# Covering the N-terminal helix of a bacterial cytidine deaminase

## The surface under the binder

The binder covers a helix near the start of a cytidine deaminase from Bacteria candidate phyla, plus a neighboring loop residue and one strand residue. Cytidine deaminases convert cytidine to uridine. Every structure and binding effect described here is a computer prediction; nothing has been measured at the bench.

Target sequence: MVTDLELKYLIEKAKLARENAFVPRSSHKVGACILTEDGEYFEGCNVESIISGLGTCAERAAIDHAVIHGKYNFKALVSFDAKINFPCGACLQYLLEFYQVSEKEITIISADMEGNIKTNSLFELQPHGYLTENNLDSLKSYKDKM

Starting binder, 70 residues: GSLEEEFEEFAKRDPDKGEMLLMIIREYKEKGNPSEKDREKVMREFEEIVQNVSPKDRKMLSDYLMKEIQ

This is the structural model for those sequences.
Amino acid sequence: MVTDLELKYLIEKAKLARENAFVPRSSHKVGACILTEDGEYFEGCNVESIISGLGTCAERAAIDHAVIHGKYNFKALVSFDAKINFPCGACLQYLLEFYQVSEKEITIISADMEGNIKTNSLFELQPHGYLTENNLDSLKSYKDKM
Amino acid sequence: GSLEEEFEEFAKRDPDKGEMLLMIIREYKEKGNPSEKDREKVMREFEEIVQNVSPKDRKMLSDYLMKEIQ
Repeated sequence: MVTDLELKYLIEKAKLARENAFVPRSSHKVGACILTEDGEYFEGCNVESIISGLGTCAERAAIDHAVIHGKYNFKALVSFDAKINFPCGACLQYLLEFYQVSEKEITIISADMEGNIKTNSLFELQPHGYLTENNLDSLKSYKDKM
Repeated sequence: GSLEEEFEEFAKRDPDKGEMLLMIIREYKEKGNPSEKDREKVMREFEEIVQNVSPKDRKMLSDYLMKEIQ
């Protein structure tokens, strides 16, 4: 379970990361922060590109930030925006793959500039997501790497 | 070194715990007239932050917190 302290810090990290968003096209800034099962925090922000296939959402950036530090087991992810928004389906599907690594449900938190907070489980937001049977043993081998 | 220097050295070793401590101190100070319940809350949050911190660092962080919230 995410403690109140962990939640406040996740939101603060996501809010600060949001300020660095690269959004010359939309001006729509999003920040994110992911908390690992072993208590580490990795933030991200959205990065736009004129080539739409190259852009990265804040949530994806936070997950990849954790992965480059060798972290594969996630407890919670916060998205911070001007108003409550949830991670897109692509990001939720990406998190489902990490759920297959850890076999632990991931808490998804949305927070906004007005102080509103909404909490969901990953499965509440993506109840019919794809769970791969391909390379499952390989995915699960990352569970013990952290 | 000074207590502040010791805290800054700790925060280099564990930036998230350093930032969390500064966050709970800031929230306490922003109250203007904090209650006994506000003080109990910051102490509980402190204990969560230092749960796995060495006894030496925990003492230094406790001294730092007490200096800042008085």

The target helix offers L5, E6, K8, Y9, E12 and K13, so greasy, aromatic and charged groups sit close together. T3 lies in the loop before it, and Y41 comes from a strand. The binder answers with helices 2 and 3. On helix 2, D16, E19, M20, M23, R26 and E27 face mainly Y9 and the charges around it. On helix 3, K41, E45, E48 and I49 lie near T3, L5 and K8. The starting binder is the first reference, and a design replaces it only when predicted to bind better.

## Helix 2 at E12, helix 3 at T3 and L5

The first design carries R26Y. In the reference, binder R26 forms a salt bridge with target E12. Binder with R26Y is predicted to be a much weaker hit than the reference, which stays. Y26 has no steady target contact, and nearby M23 loses its packing on K8 and E12. Probably the uncharged tyrosine cannot replace arginine's pairing with an acid.

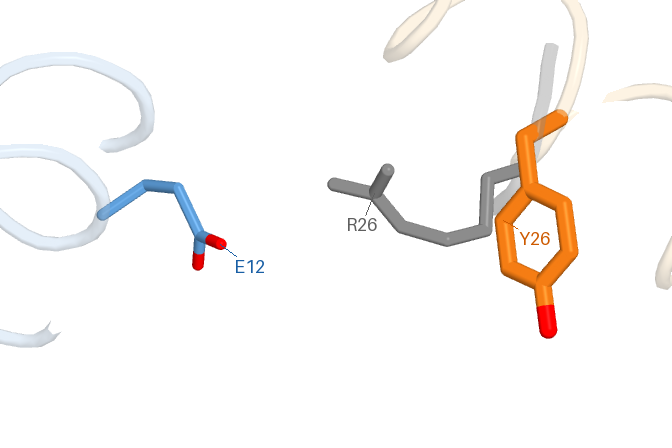
Close-up of R26Y, with the old side chain in gray, the new one in orange and target residue E12 in blue. Each close-up shows one of several predicted models, with close polar atoms joined by dashes; only those that persist from model to model count as bonds in the text.

The next replacement is E48Y, on helix 3. Binder E48 hydrogen-bonds to target T3 and packs on T3 and L5, although its negative charge sits close to E6. As for E48Y, the binder ends up with much worse predicted binding, and the reference stays. Y48 hydrogen-bonds to E6 and packs on it, but leaves T3 and L5; the salt bridges from R26 and E45 also disappear. The larger aromatic ring likely does not fit the place glutamate occupies.

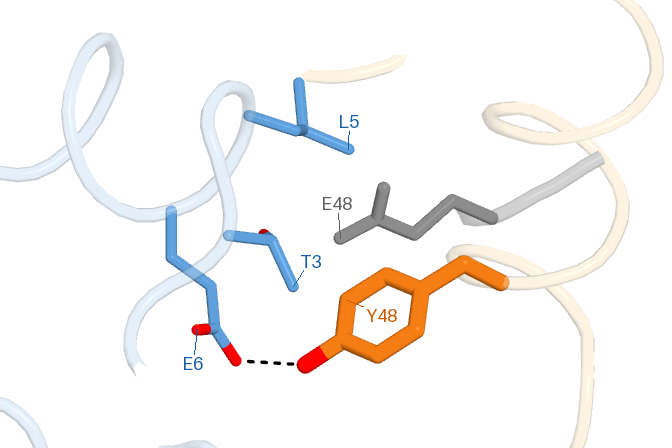
Close-up of E48Y beside target residues T3, L5 and E6.

E47A changes the neighboring position, where E47 has no steady contact with the target. In silico, E47A should lower affinity for the target, and the reference is kept. A47 touches nothing either. Elsewhere E19 gains a hydrogen bond to Y9 and a salt bridge with K13, while M20 shifts its packing from L5 to Y41. Those gains do not explain the result.

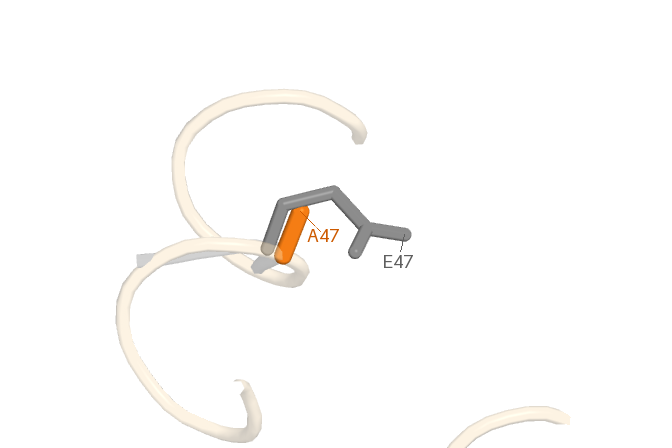
Close-up of E47A, with no target residue near enough to be drawn.

## Charges and greasy contacts across both helices

Three replacements come together in the next design: D16E, K41D and E45R. Binder D16 hydrogen-bonds to Y9, packs on Y9 and Y41, and pairs with K13. K41 sits near the like charge of K8, whereas E45 forms a salt bridge with K8. Binder with this trio is a far weaker predicted hit than the reference, which stays. The predicted pose is too uncertain to read new contacts. E45R puts a positive charge where an acid had faced K8, a plausible problem, but the three effects cannot be separated.

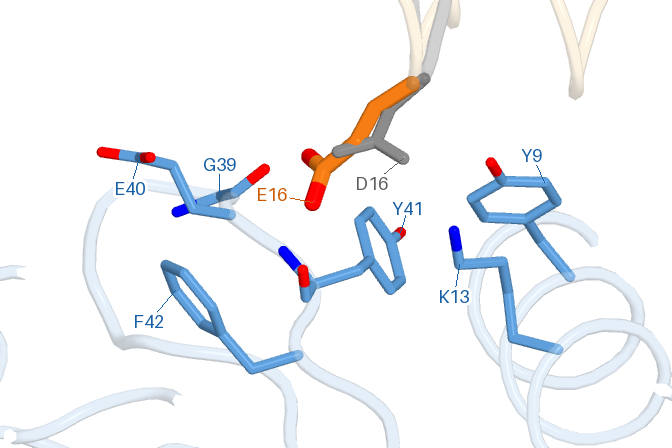
Close-up of D16E laid onto the earlier design's pose, near target residues Y9, K13 and Y41.

Another design combines M20W, E27W and K41A. M20 packs on target L5 and Y9, E27 packs on K8 and forms a salt bridge with it, and K41 is the lysine near K8. As for this combination, the binder is expected to end up binding much worse, so the reference remains. Its placement on the target is unreliable. Losing E27's charge opposite K8 may contribute, as may the bulk of two tryptophans, but no single replacement can be blamed.

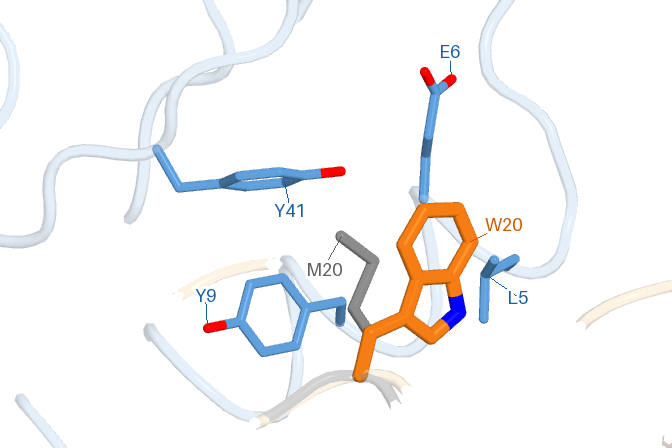
Close-up of M20W laid onto the earlier design's pose, near target residues L5, Y9 and Y41.

## Away from the contact face

L3P, R58A and Y64F are made together on helices 1 and 4. None of the three original residues has a steady target contact. In silico, the set should leave affinity for the target about unchanged, and it is not carried forward. The new residues make no steady contacts either, though E19 gains a hydrogen bond to Y9. Their distance from the target likely explains the small net effect.

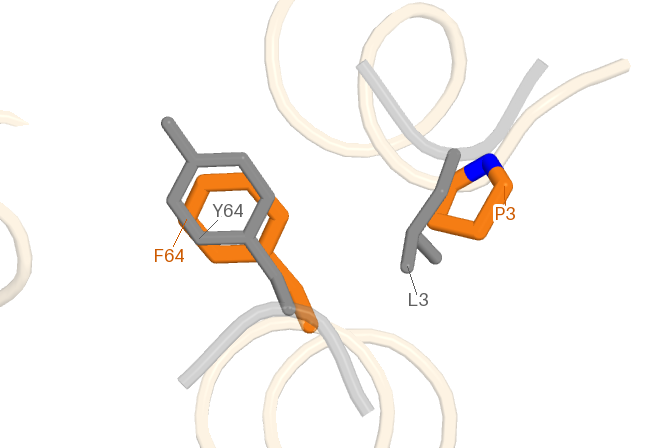
Close-up of L3P and Y64F, with no target residue near enough to be drawn.

## Back to the helix 2 face

R26S returns to the arginine that pairs with target E12. Binder with R26S is predicted to be a much weaker hit than the reference, which does not change. S26 has no steady target contact, and M23 stops packing on E12. Serine is polar but short and uncharged, so it likely cannot restore the lost salt bridge.

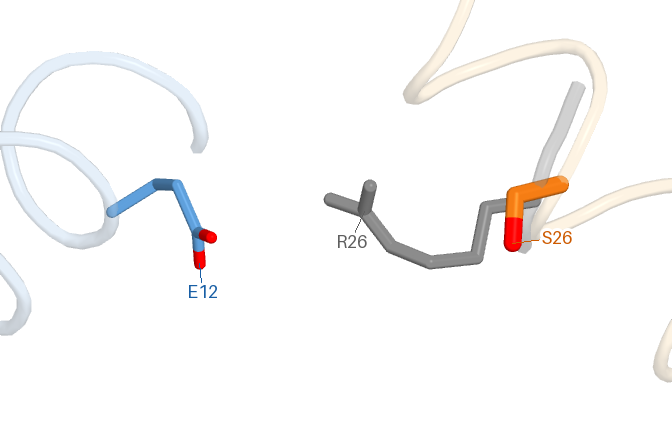
Close-up of R26S beside target residue E12.

The following design joins E19L, M20F and M23V. E19 packs on Y9 despite a like charge at E12; M20 packs on L5 and Y9; M23 packs on K8, Y9 and E12. As for this trio, the binder ends up binding far worse in the prediction, and the reference holds. L19 now packs on E12 and L16, F20 on Y9 and Y41, and V23 only on E12. E48 also loses T3. Valine's smaller side chain may account for part of the lost contact, but the design does not isolate it.

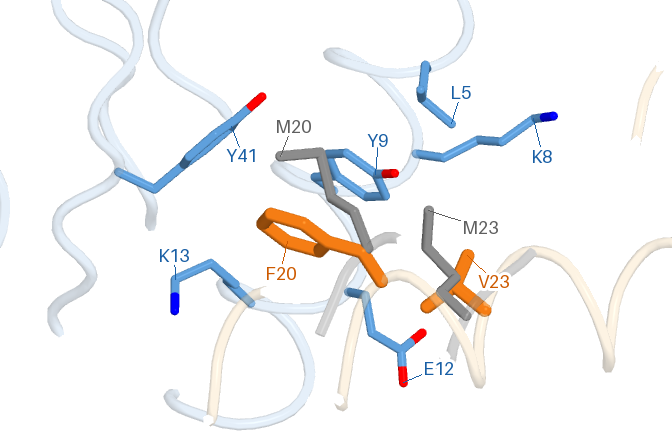
Close-up of M20F and M23V near target residues L5, K8, Y9, E12 and Y41.

D16I, M20S and E27Y are tried as another set. They replace the acid that reaches Y9, Y41 and K13, the methionine on L5 and Y9, and the acid paired with K8. In silico, the set should strongly lower affinity for the target; the reference stays. No dependable pose shows what the new residues touch. The set removes two acids facing lysines and a greasy side chain, a likely but unseparated cost.

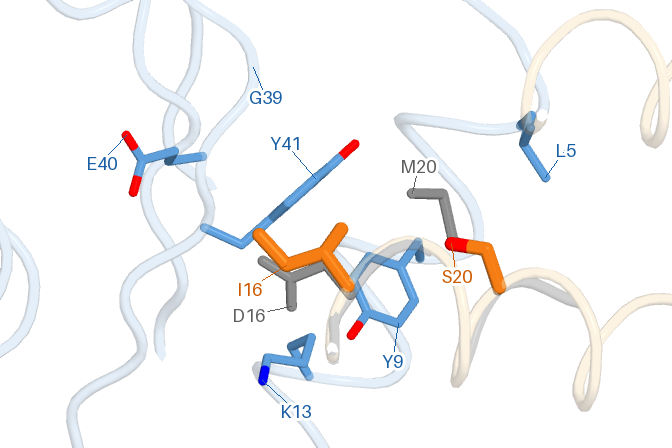
Close-up of D16I and M20S laid onto the earlier design's pose, near target residues L5, Y9, K13 and Y41.

## Acids around Y9, K8 and T3

One design brings together E19F, K41A and E48F. E19 packs on target Y9, K41 lies near K8, and E48 holds T3 and L5. Binder with these replacements is a much weaker predicted hit than the reference, which is retained. The new contacts cannot be read with confidence. Phenylalanine at 48 cannot make glutamate's side-chain hydrogen bond, a possible contributor among three changes.

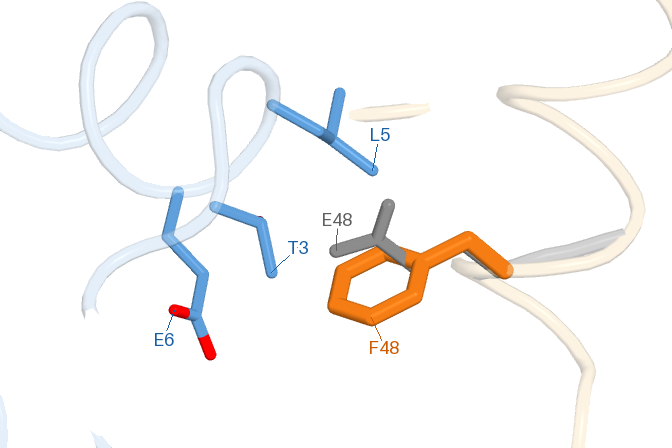
Close-up of E48F laid onto the earlier design's pose, near target residues T3, L5 and E6.

E27Y, E45D and E48L form the next set. E27 and E45 both pair with K8, while E48 contacts T3 and L5. As for the set, predicted binding ends up far worse, and the reference is unchanged. The pose is again too uncertain for a contact reading. E45D keeps its negative charge, whereas the other two replacements lose theirs; that loss may matter, but the result belongs to the set.

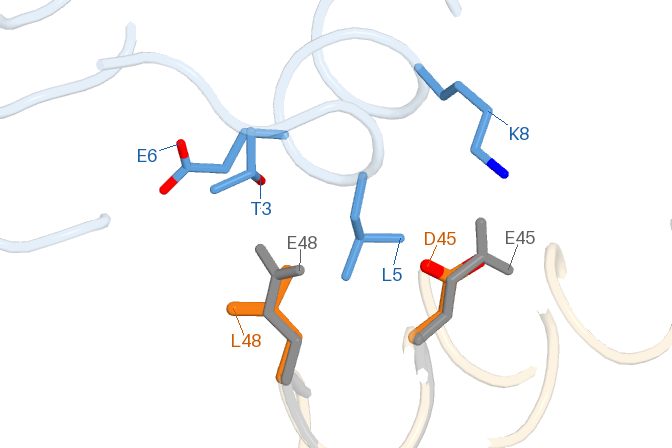
Close-up of E48L and E45D laid onto the earlier design's pose, near target residues T3, L5, E6 and K8.

E48N tests position 48 by itself, replacing the glutamate that hydrogen-bonds to T3 and packs on L5. In silico, E48N should sharply lower affinity for the target, so the reference stays. No trustworthy pose shows where N48 lands. Asparagine is polar, but it is shorter and lacks the negative charge, either of which may matter.

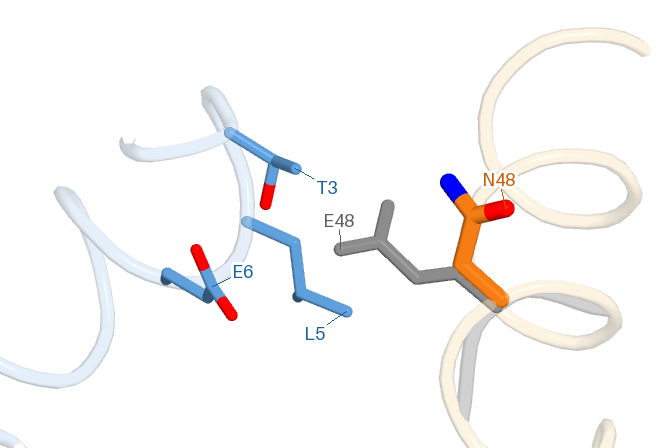
Close-up of E48N laid onto the earlier design's pose, near target residues T3, L5 and E6.

E48S puts a still smaller polar residue in the same place, again in exchange for the contacts with T3 and L5. Binder with E48S is predicted to be a far weaker hit than the reference, which remains. S48 only grazes L5 and no longer holds T3. M20 moves from L5 to Y41, and E19 gains a hydrogen bond to Y9. Serine is probably too short to do glutamate's work.

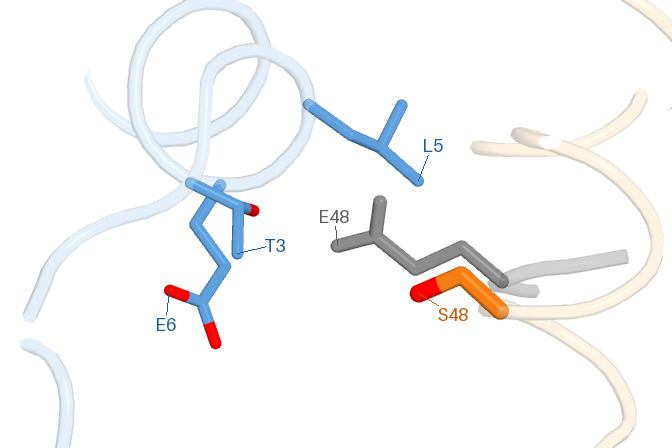
Close-up of E48S beside target residues T3, L5 and E6.

## The loop before helix 2, and helix 3 again

D14F changes a loop residue that has no steady target contact. As for D14F, the binder is predicted to end up binding better, and it becomes the new reference. F14 does not touch the target steadily either, so direct contacts offer no explanation.

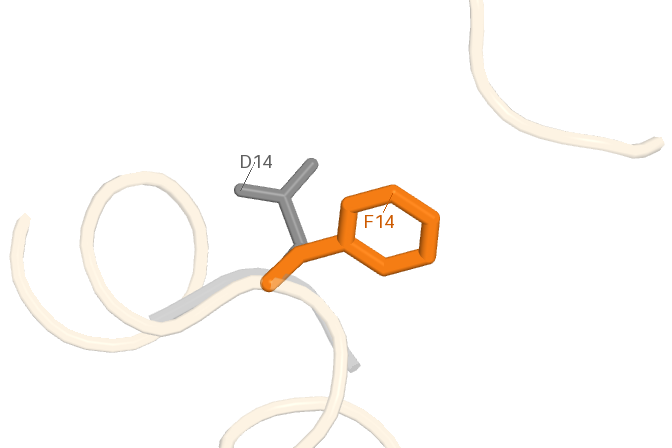
Close-up of D14F, with no target residue near enough to be drawn.

E48L is now made alone on the reference containing D14F. E48 still hydrogen-bonds to T3 and packs on T3 and L5. In silico, E48L should greatly lower affinity for the target, and the D14F reference stays. L48 makes only slight contact with T3 and L5. Leucine is greasy, but it cannot form the side-chain hydrogen bond, which is a likely part of the loss.

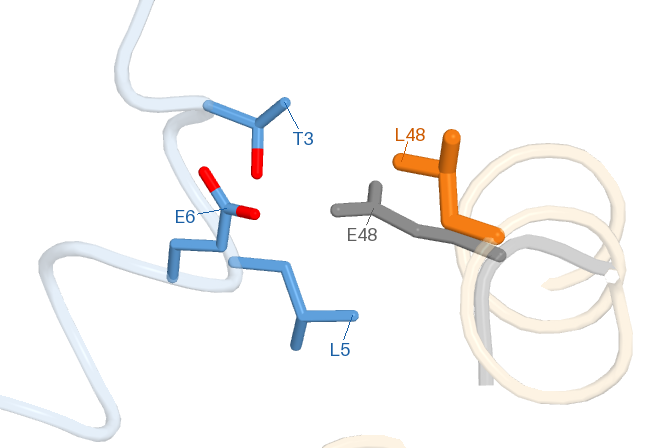
Close-up of E48L beside target residues T3, L5 and E6.

E19D, K41E and E45D are then combined on the same reference. There, E19 packs on and hydrogen-bonds to Y9 and pairs with K13; K41 sits near K8's like charge; E45 pairs with K8. Binder with this trio is predicted to be a stronger hit than the reference and replaces it. D19 keeps only the packing on Y9. E41 lightly touches K8, while D45 keeps the salt bridge and adds packing on L5. Replacing a positive charge near K8 with a negative one plausibly helps, but the trio shares the credit.

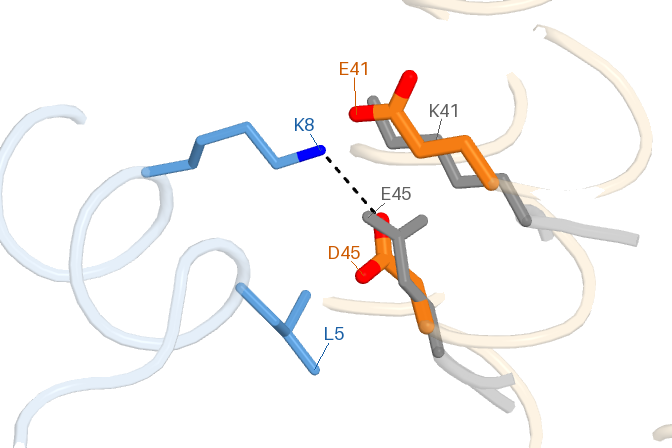
Close-up of E45D and K41E beside target residues L5 and K8.

## The final interface

The best design overall carries D14F, E19D, K41E and E45D.

Final binder sequence: GSLEEEFEEFAKRFPDKGDMLLMIIREYKEKGNPSEKDREEVMRDFEEIVQNVSPKDRKMLSDYLMKEIQ

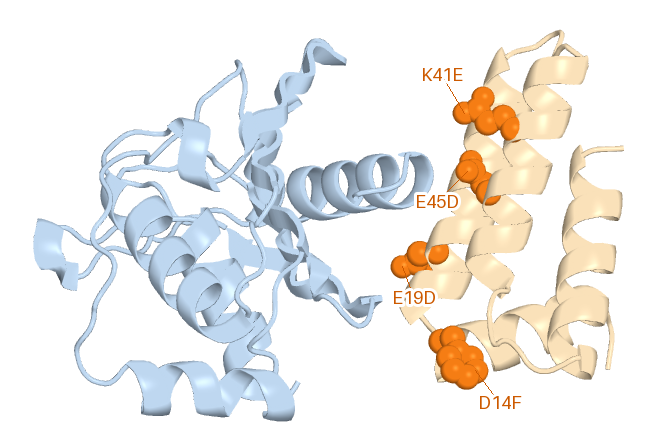
The whole final complex, with the target in pale blue, the binder in pale orange and the side chains that differ from the start as orange spheres.

## What this target wants from a binder

The predictions most clearly favor glutamate at 48, reaching T3 and L5. Tyrosine, asparagine, serine and leucine each fare far worse there alone, so neither polarity nor greasiness is enough. They also favor arginine at 26 opposite E12; tyrosine and serine both fail to replace it. Lysine at 26 and aspartate at 48 remain untested.

Around K8, the final design has acids at 27, 41 and 45. This suits the lysine's charge, though those positions were changed only in combinations. D16 near K13 and the methionines at 20 and 23 on the greasy and aromatic surface are also sensible to keep, with the same doubt. At 19, aspartate belongs to a favorable set, while leucine and phenylalanine appear only in unfavorable ones.

Contact is not the whole story: E47A is predicted to hurt and D14F to help, yet neither position steadily touches the target. The safest course is to avoid trading the paired charges for bulky or uncharged side chains, and to test changes singly where credit is still shared.